# Mutating a minibinder against a Haloarcula type IV pilin

The target was a type IV pilin from the archaeon Haloarcula japonica, a member of the protein family that builds filaments on the cell surface. The sequence used may cover only one domain.

Target sequence: MIALLLGSALVLGYVQYDTVFGSVQPTLTVENNDTTAYQLSAYTVESSEQAMYMNFEVTTRDGERRLKTLSQLVWPDGDRNVTFADDGVPIQQITVAPGETVTTTIDGWARGDVTVYLGEKISDNETHVYTRMRTCPRTGQKHSVTFKEDGGISGSSLCA

The starting design was a minibinder of 82 residues: MRERQRERFRRNLRELLKNLEAYARGEGPSPFEDEEDFEFLLQFLKSALKAGDEEIRKEIKEVLEELISNDKDFDEFQSVLN

This is the structural model for those sequences.
Amino acid sequence: MIALLLGSALVLGYVQYDTVFGSVQPTLTVENNDTTAYQLSAYTVESSEQAMYMNFEVTTRDGERRLKTLSQLVWPDGDRNVTFADDGVPIQQITVAPGETVTTTIDGWARGDVTVYLGEKISDNETHVYTRMRTCPRTGQKHSVTFKEDGGISGSSLCA
Amino acid sequence: MRERQRERFRRNLRELLKNLEAYARGEGPSPFEDEEDFEFLLQFLKSALKAGDEEIRKEIKEVLEELISNDKDFDEFQSVLN
């Protein structure tokens, strides 16, 4: 009797540990219905503060190389060739060919992390067209992006 | 955090807030094409509130209050104001 109760408590504790601390990792699904390829980059940072202070090097519409933060990338403005200018942030990139749909998990993620998504249209210039940011309190987000043939972009981001 | 990075964050965020404020007053183009742009902006501003100092948080809240007062579609931003 006592051994069964202790064993049950340990099993329940272990199961509860897995469900509380074994978070579902974020997933990223990119559907490309356009005629050109796109690159999606996912940056994983530990906090909202870290996300707000991230620095990106971009080539501006005028051809100059400049540092920008997320506030300047919220809406596309003709920037090209976006690269991360800081150190120590996990970056995961996928390239999605015309007509392709890719689903991946975001590696290096821990509960409470913030994910920043940047998308570039791969043409002559690798033009920045997409910025999103998401965090979920207990799990990773299921993040979906669709690049439409008309140049439109749609998607969703759900906490799972 | 380096002071240089903090100054860049403040400057760039103030430019964003200036554009949102102009839109809230009917003086600029809508930055939104769909509900996903709206949800992104909401999440972004929540994150900026956490990252900002007291002065920046006050500036964000003032712009949000103006957005909400001018367009009831922004009523959901009330949750950001505490």

The site on the pilin combined helices, strands and loops. A helical stretch presented Ser48, Glu49, Met52 and Tyr53, with Asn55 just beyond. A second segment ran from Leu67 through a short helix to Val74 and Trp75, and the strands carrying Thr131 to Arg134 and Ile153 to Ser156 completed the surface. The binder met this site mainly with its first two helices and the loop between them.

All structures and outcomes described here were computed, and none was measured. A script chose the mutations, and each mutant was compared with the working design, the best one found up to that point.

## 1. F40L

Phe40, on the binder's second helix, packed against target Val74, Thr131 and Arg132. With leucine in its place, the mutant ranked far worse than the starting design and could not be placed reliably on the pilin. Leucine is hydrophobic too, but it is shorter and has no flat face, so the pocket probably needed the size and shape of the ring.

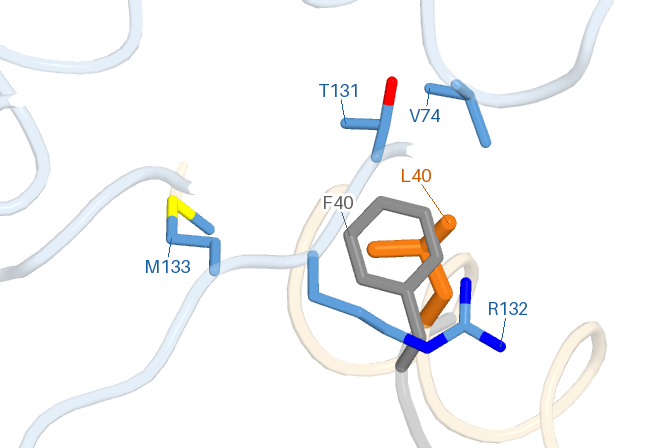
F40L is shown with target Val74, Thr131, Arg132 and Met133, with the old side chain in gray, the new one in orange and the target's residues in blue. Dashes in these pictures mark polar contacts in a single prediction; only those that persist from model to model count as bonds in the text.

## 2. M1P

Met1, at the binder's N-terminus, lay against target Tyr53. Changing it to proline left the ranking essentially unchanged, and the mutation was not kept. The proline made no consistent contact with the pilin, which suggested that the methionine's contact had been worth little, as is common at a mobile chain end.

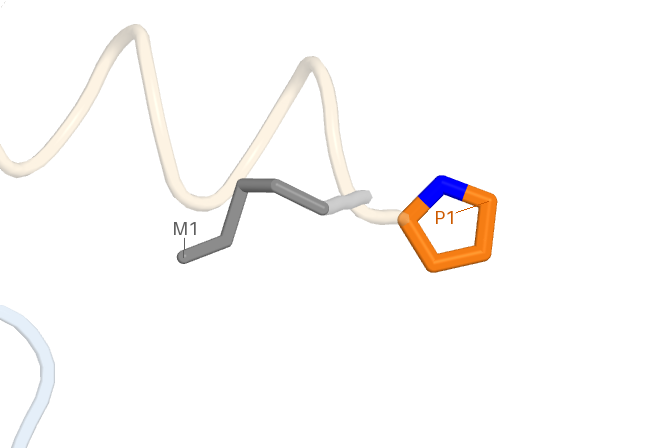
M1P is shown with the old binder laid onto the new pose and no target residue near enough to draw.

## 3. R6Q

Arg6, on the binder's first helix, only grazed target Tyr53. Glutamine here was expected neither to help nor to hurt, so arginine stayed. The new side chain did pack against Tyr53 and form a hydrogen bond with it. An exposed hydrogen bond largely replaces one to water, which may be why the extra contact brought no predicted gain.

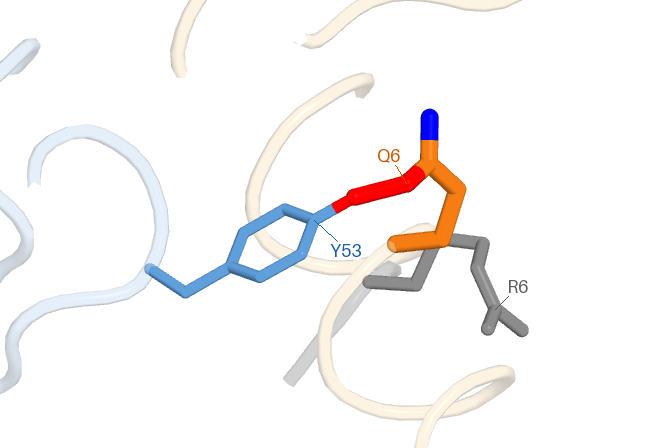
R6Q is shown beside target Tyr53.

## 4. A51S

Binder Ala51, on the second helix, packed against target Glu49 and Met52, while its backbone formed a hydrogen bond with Tyr53. Serine was predicted to destabilize the complex severely, and no convincing bound arrangement emerged. The mutation added only a hydroxyl, but in a close-fitting spot that group may have been crowded or stripped of water without finding a partner.

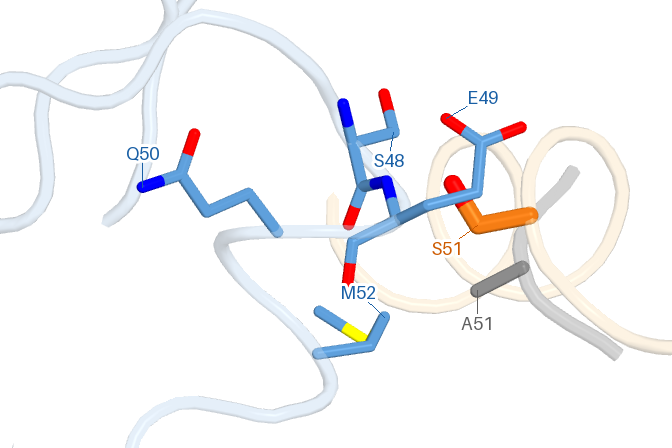
A51S is shown laid onto the earlier design's pose, with target Ser48, Glu49, Gln50 and Met52.

## 5. A51E

This mutant put glutamate in place of the same binder alanine, whose methyl group sat against target Glu49 and Met52. It ranked far worse, again without a dependable model of the complex. Repulsion from Glu49 may have contributed, but neutral serine had also fared badly. The simpler inference was that this position had little tolerance for added bulk or polarity.

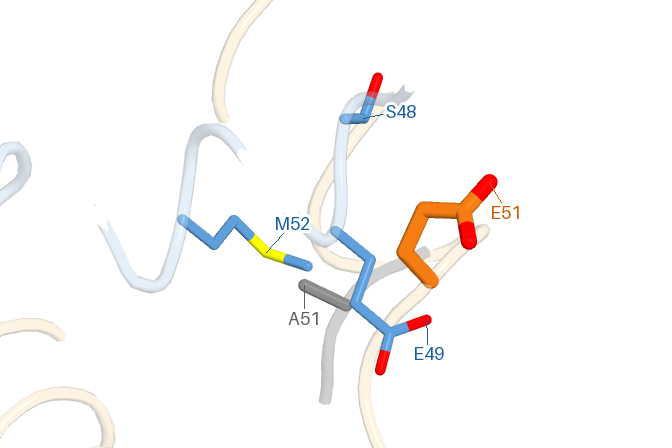
A51E is shown with target Ser48, Glu49 and Met52.

## 6. Q43E

Gln43, on the binder's second helix, made only glancing contact with target Met133 and Arg134. The glutamate mutant ranked better and became the working design. Glu43 now packed against Met133. Because the two side chains are nearly the same shape, a plausible reason was the new negative charge near target Arg134, although no salt bridge appeared in the model.

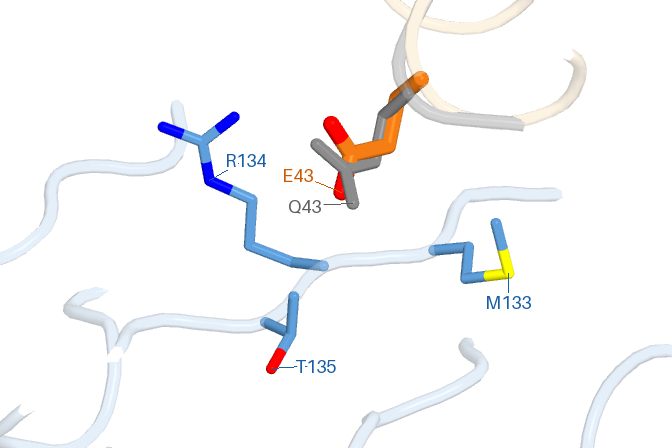
Q43E is shown with target Met133, Arg134 and Thr135.

## 7. E36D

Binder Glu36, early in the second helix, packed against target Gly155 and formed hydrogen bonds to the backbone of Gly155 and Ser156. Shortening it to aspartate made no appreciable difference to predicted stability, and glutamate was retained. Asp36 still touched Gly155 but exchanged the backbone hydrogen bonds for a salt bridge with target Arg132. The two ways of satisfying a carboxylate seemed about equivalent.

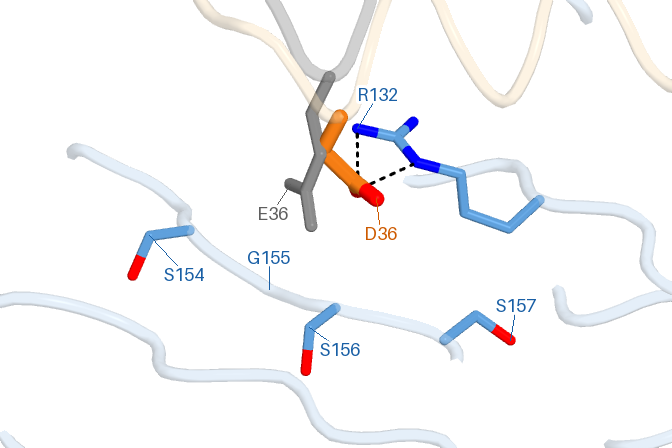
E36D is shown with target Arg132 and the stretch from Ser154 to Ser157.

## 8. F40L

Leucine was tried again at binder position 40, now alongside Glu43. In this working design, Phe40 contacted target Met133 as well as Val74, Thr131 and Arg132. The mutation was expected to hurt, though less drastically than before, and was discarded.

Leu40 kept the other contacts but did not reach Met133. Binder Asp37 also lost its salt bridge with target Arg132, while binder Arg6 gained one with target Glu49. The ring probably filled the pocket more completely, and it may have helped hold Arg132 in position.

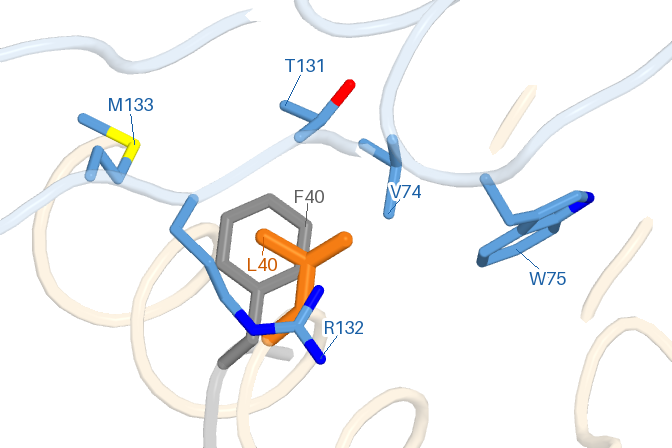
F40L is shown with target Val74, Trp75, Thr131, Arg132 and Met133.

## 9. F40A

Alanine removed the whole ring of binder Phe40 from its seat among target Val74, Thr131, Arg132 and Met133. A large destabilization was predicted, and the mutant had no well-defined position on the pilin. This agreed with the leucine results, since a methyl group would leave still more of the pocket empty.

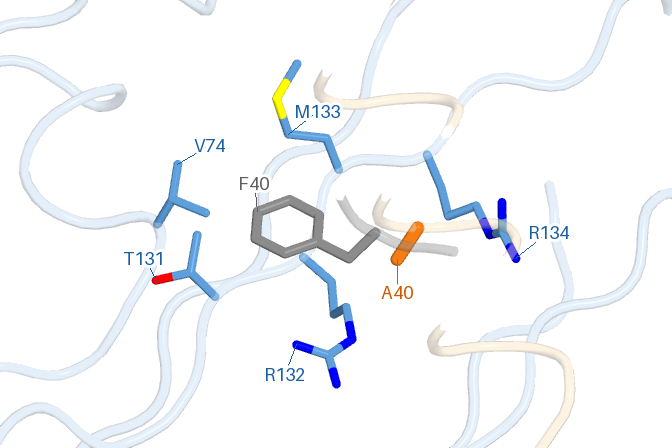
F40A is shown with target Val74 and Thr131 through Arg134.

## 10. L16H

Leu16, on the binder's first helix, packed against target Trp75. Histidine at this position ranked far worse, and the modelled binding mode became uncertain. Although an imidazole can stack on tryptophan, it is more polar than leucine and differently shaped. It probably made a poor substitute in a snug hydrophobic contact.

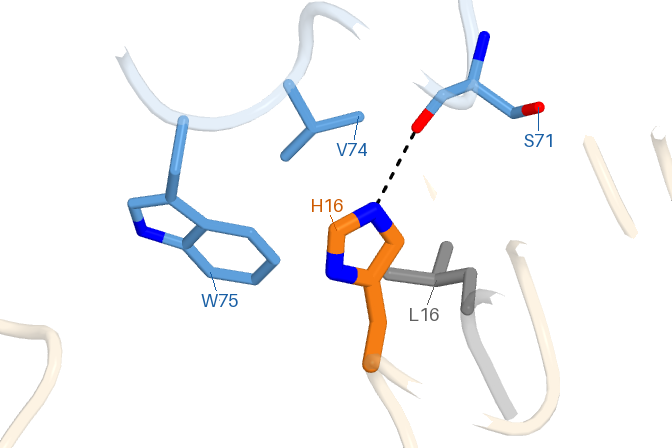
L16H is shown with target Ser71, Val74 and Trp75.

## 11. F44I

Binder Phe44, a helical turn beyond Phe40, sat among target Met52, Leu70, Ser71, Val74 and Met133. Isoleucine was predicted to destabilize the complex and was not adopted.

Of those partners, Ile44 kept only Met52. The surrounding contacts shifted too: binder Ser47 moved from target Met133 to Met52, and binder Lys50 left target Ser48. On the first helix, Arg8 gained packing against target Leu67 and Glu15 a hydrogen bond to target Gln72. These gains apparently could not compensate for a ring that had spanned several segments of the pilin.

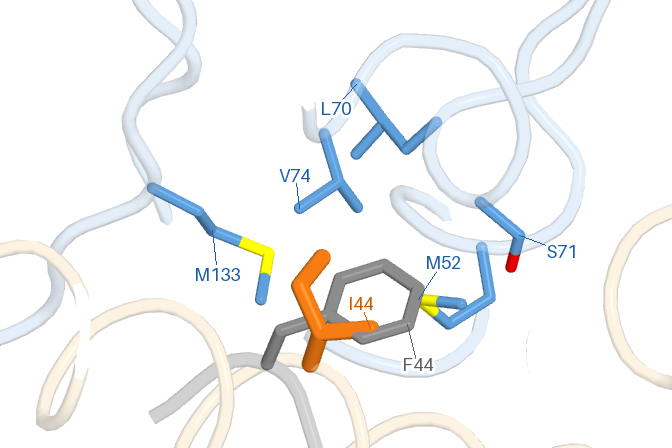
F44I is shown with target Met52, Leu70, Ser71, Val74 and Met133.

## 12. M1P

Proline was tried again at the binder's N-terminus, where Met1 had no persistent contact with the target in the current working design. This time the mutant ranked better, and it was carried forward with Q43E. Pro1 made no lasting contact either, so the interface did not explain the gain. Since the same mutation had been neutral earlier, it offered no general lesson about proline.

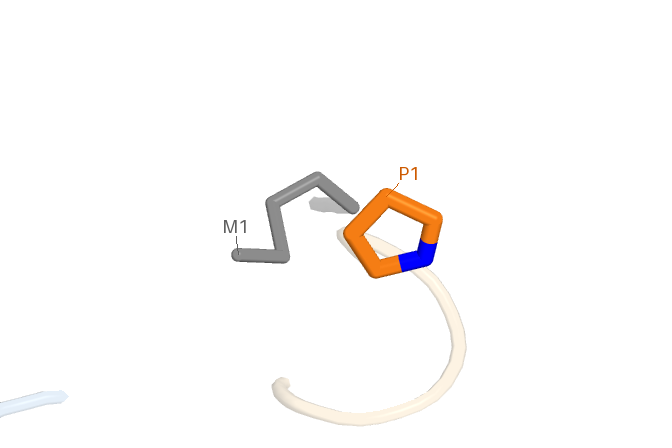
M1P is shown with no target residue close enough to be drawn.

## 13. F40L

The working design now carried Pro1 and Glu43, and its Phe40 still rested on target Val74, Thr131, Arg132 and Met133. Here the change to leucine was expected to hurt badly, and it yielded no trustworthy model of the bound state. The size of the penalty had varied with the background but its direction had not, which strengthened the case that this pocket favored the larger aromatic side chain.

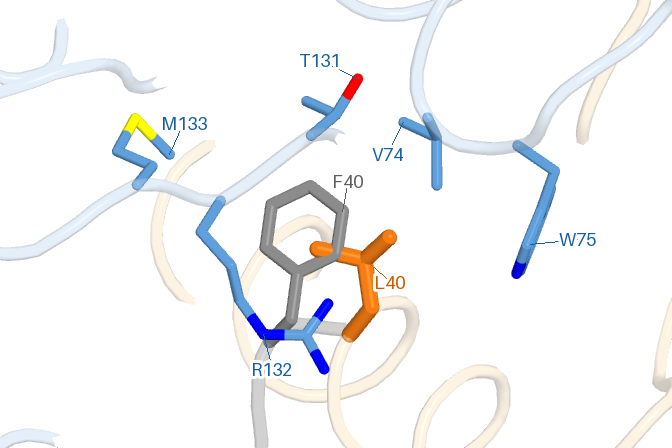
F40L is shown among target Val74, Trp75, Thr131, Arg132 and Met133.

## 14. L16A

Binder Leu16, at this stage touching target Val74 as well as Trp75, was trimmed to alanine. The mutant ranked far worse and could not be positioned with confidence. Alanine is nonpolar and suits a helix, so lost packing was the likely cause. Taken with histidine, this suggested a need for both hydrophobic character and sufficient bulk, perhaps for the binder's own fold as well as for the interface.

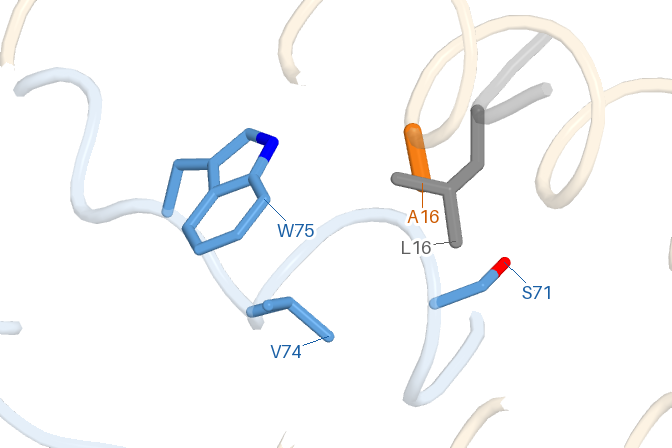
L16A is shown with target Ser71, Val74 and Trp75.

## 15. F32T

Phe32, in the loop between the binder's first two helices, also packed against target Trp75. With threonine there the ranking hardly moved, and the working design stayed as it was. Thr32 had no stable contact with the pilin, but neighboring binder Pro31 gained a backbone hydrogen bond to Trp75. That bond may have offset the loss, or the ring may simply have been peripheral.

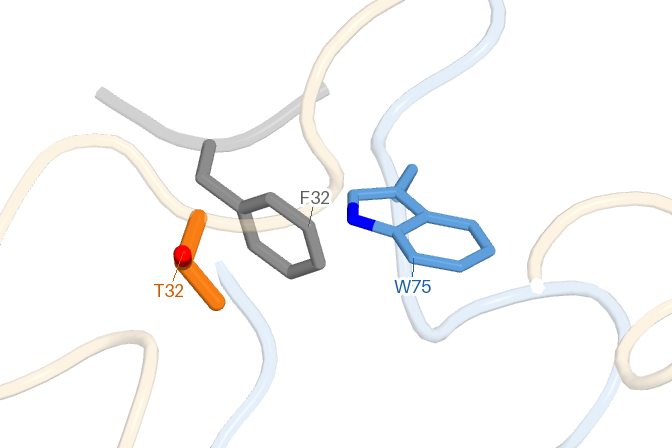
F32T is shown beside target Trp75.

## 16. Q5K

Gln5, near the start of the binder's first helix, lay against target Tyr53. Lysine was predicted to stabilize the complex, and it joined Pro1 and Glu43 in the working design.

Lys5 kept the Tyr53 contact and added a salt bridge with target Asp86. Binder Arg6 also settled against Tyr53, while binder Ser47 lost its hydrogen bond to target Ser48. Lysine probably suited the spot because its hydrocarbon chain could lie on the ring while its charged tip reached the aspartate.

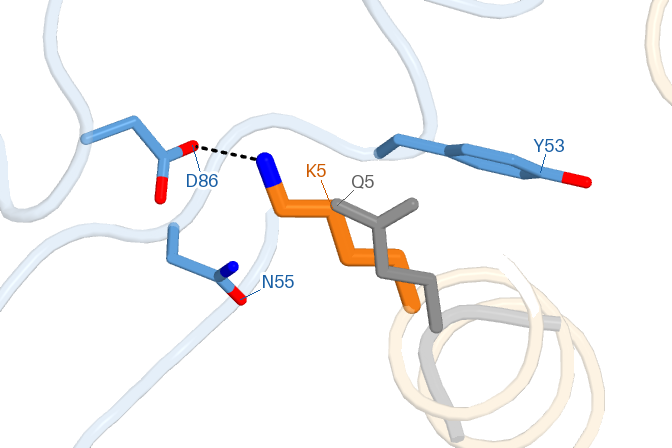
Q5K is shown with target Tyr53, Asn55 and Asp86.

## 17. F44M

Methionine replaced binder Phe44 in the pocket formed by target Met52, Leu70, Ser71, Val74 and Met133. This mutant ranked far worse than the working design.

Met44 reached only Met52 and Leu70. The binder also lost the salt bridge from Arg2 to target Glu49, along with the packing of Lys5 on target Tyr53 and Glu43 on target Arg134. In return, binder Pro31 bonded to target Trp75 through its backbone, and binder Ser47 engaged target Ser48. As with isoleucine, hydrophobicity alone seemed insufficient without the broad, rigid ring.

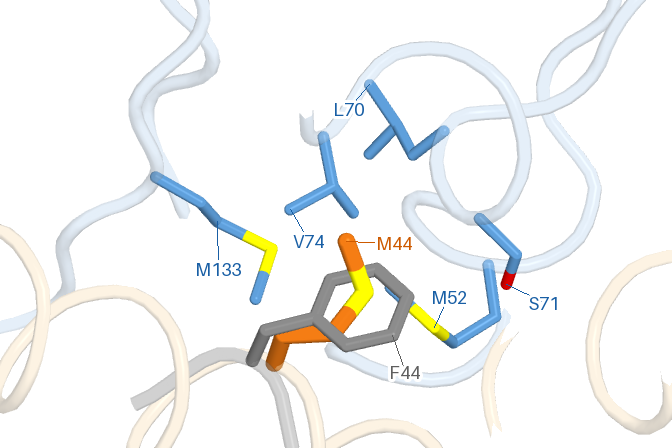
F44M is shown with target Met52, Leu70, Ser71, Val74 and Met133.

## 18. R8N

Arg8, on the binder's first helix, formed a hydrogen bond with target Asn55 and packed along Leu67 and Thr69. Asparagine was predicted to destabilize the complex greatly, and arginine was kept.

Asn8 only brushed Asn55 and Thr69, probably because it was too short to span the gap. Elsewhere, binder Arg2, Leu16 and Glu43 lost contacts with target Glu49, Ser71 and Met133, respectively. New contacts from binder Glu15 to target Gln72, and from binder Ser47 to target Ser48 and Met52, evidently did not make up the difference.

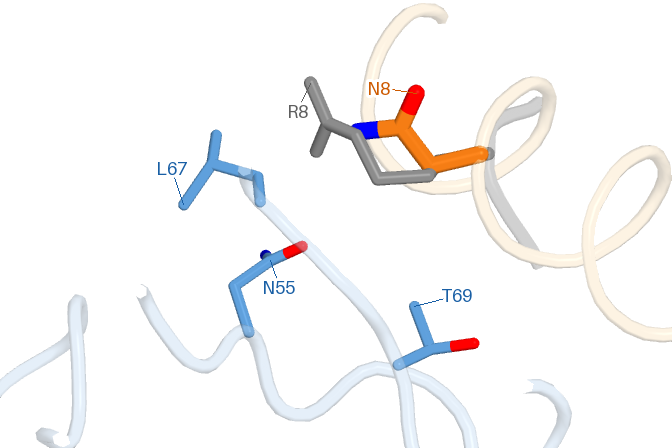
R8N is shown with target Asn55, Leu67 and Thr69.

## The best design and what the pilin favored

The best design was M1P+Q5K+Q43E. It ranked far better than the starting design, and its interface was predicted with confidence.

Final sequence: PRERKRERFRRNLRELLKNLEAYARGEGPSPFEDEEDFEFLLEFLKSALKAGDEEIRKEIKEVLEELISNDKDFDEFQSVLN

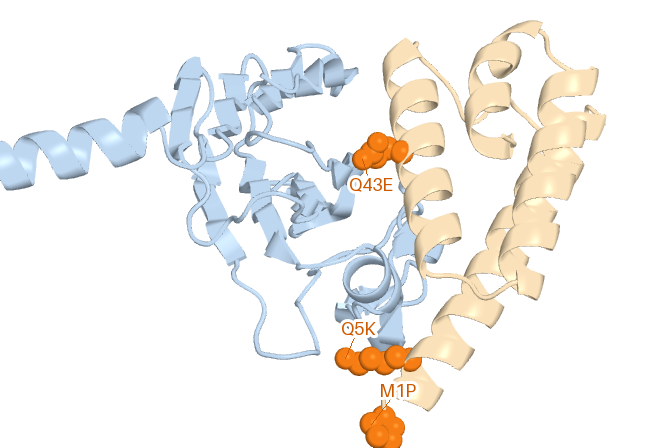
The whole final complex is shown with the target in pale blue, the binder in pale orange and the side chains that differ from the start as orange spheres.

The predictions favored an interface built on binder Phe40 and Phe44, with the first against target Val74 and Thr131 to Met133, and the second reaching across to Met52, Leu70 and Ser71. Every non-aromatic replacement tried at these positions ranked worse. Binder position 16 called for a substantial hydrophobic side chain such as leucine against target Trp75, and position 51 for a small nonpolar one against target Glu49 and Met52. At position 8, arginine's long reach to target Asn55, Leu67 and Thr69 was strongly preferred to asparagine.

Around this core, the predictions favored complementary charge: binder Lys5 by target Asp86, and binder Glu43 near target Arg134, where in the final model it also bonded to the backbone of Thr135. Either acid served at binder position 36, near target Arg132, and positions 6 and 32 tolerated the changes tried. On this computed evidence, a binder for this site should avoid smaller side chains at 8, 16, 40 and 44 and polar ones at 16 and 51, and look for gains from charged partners at the rim.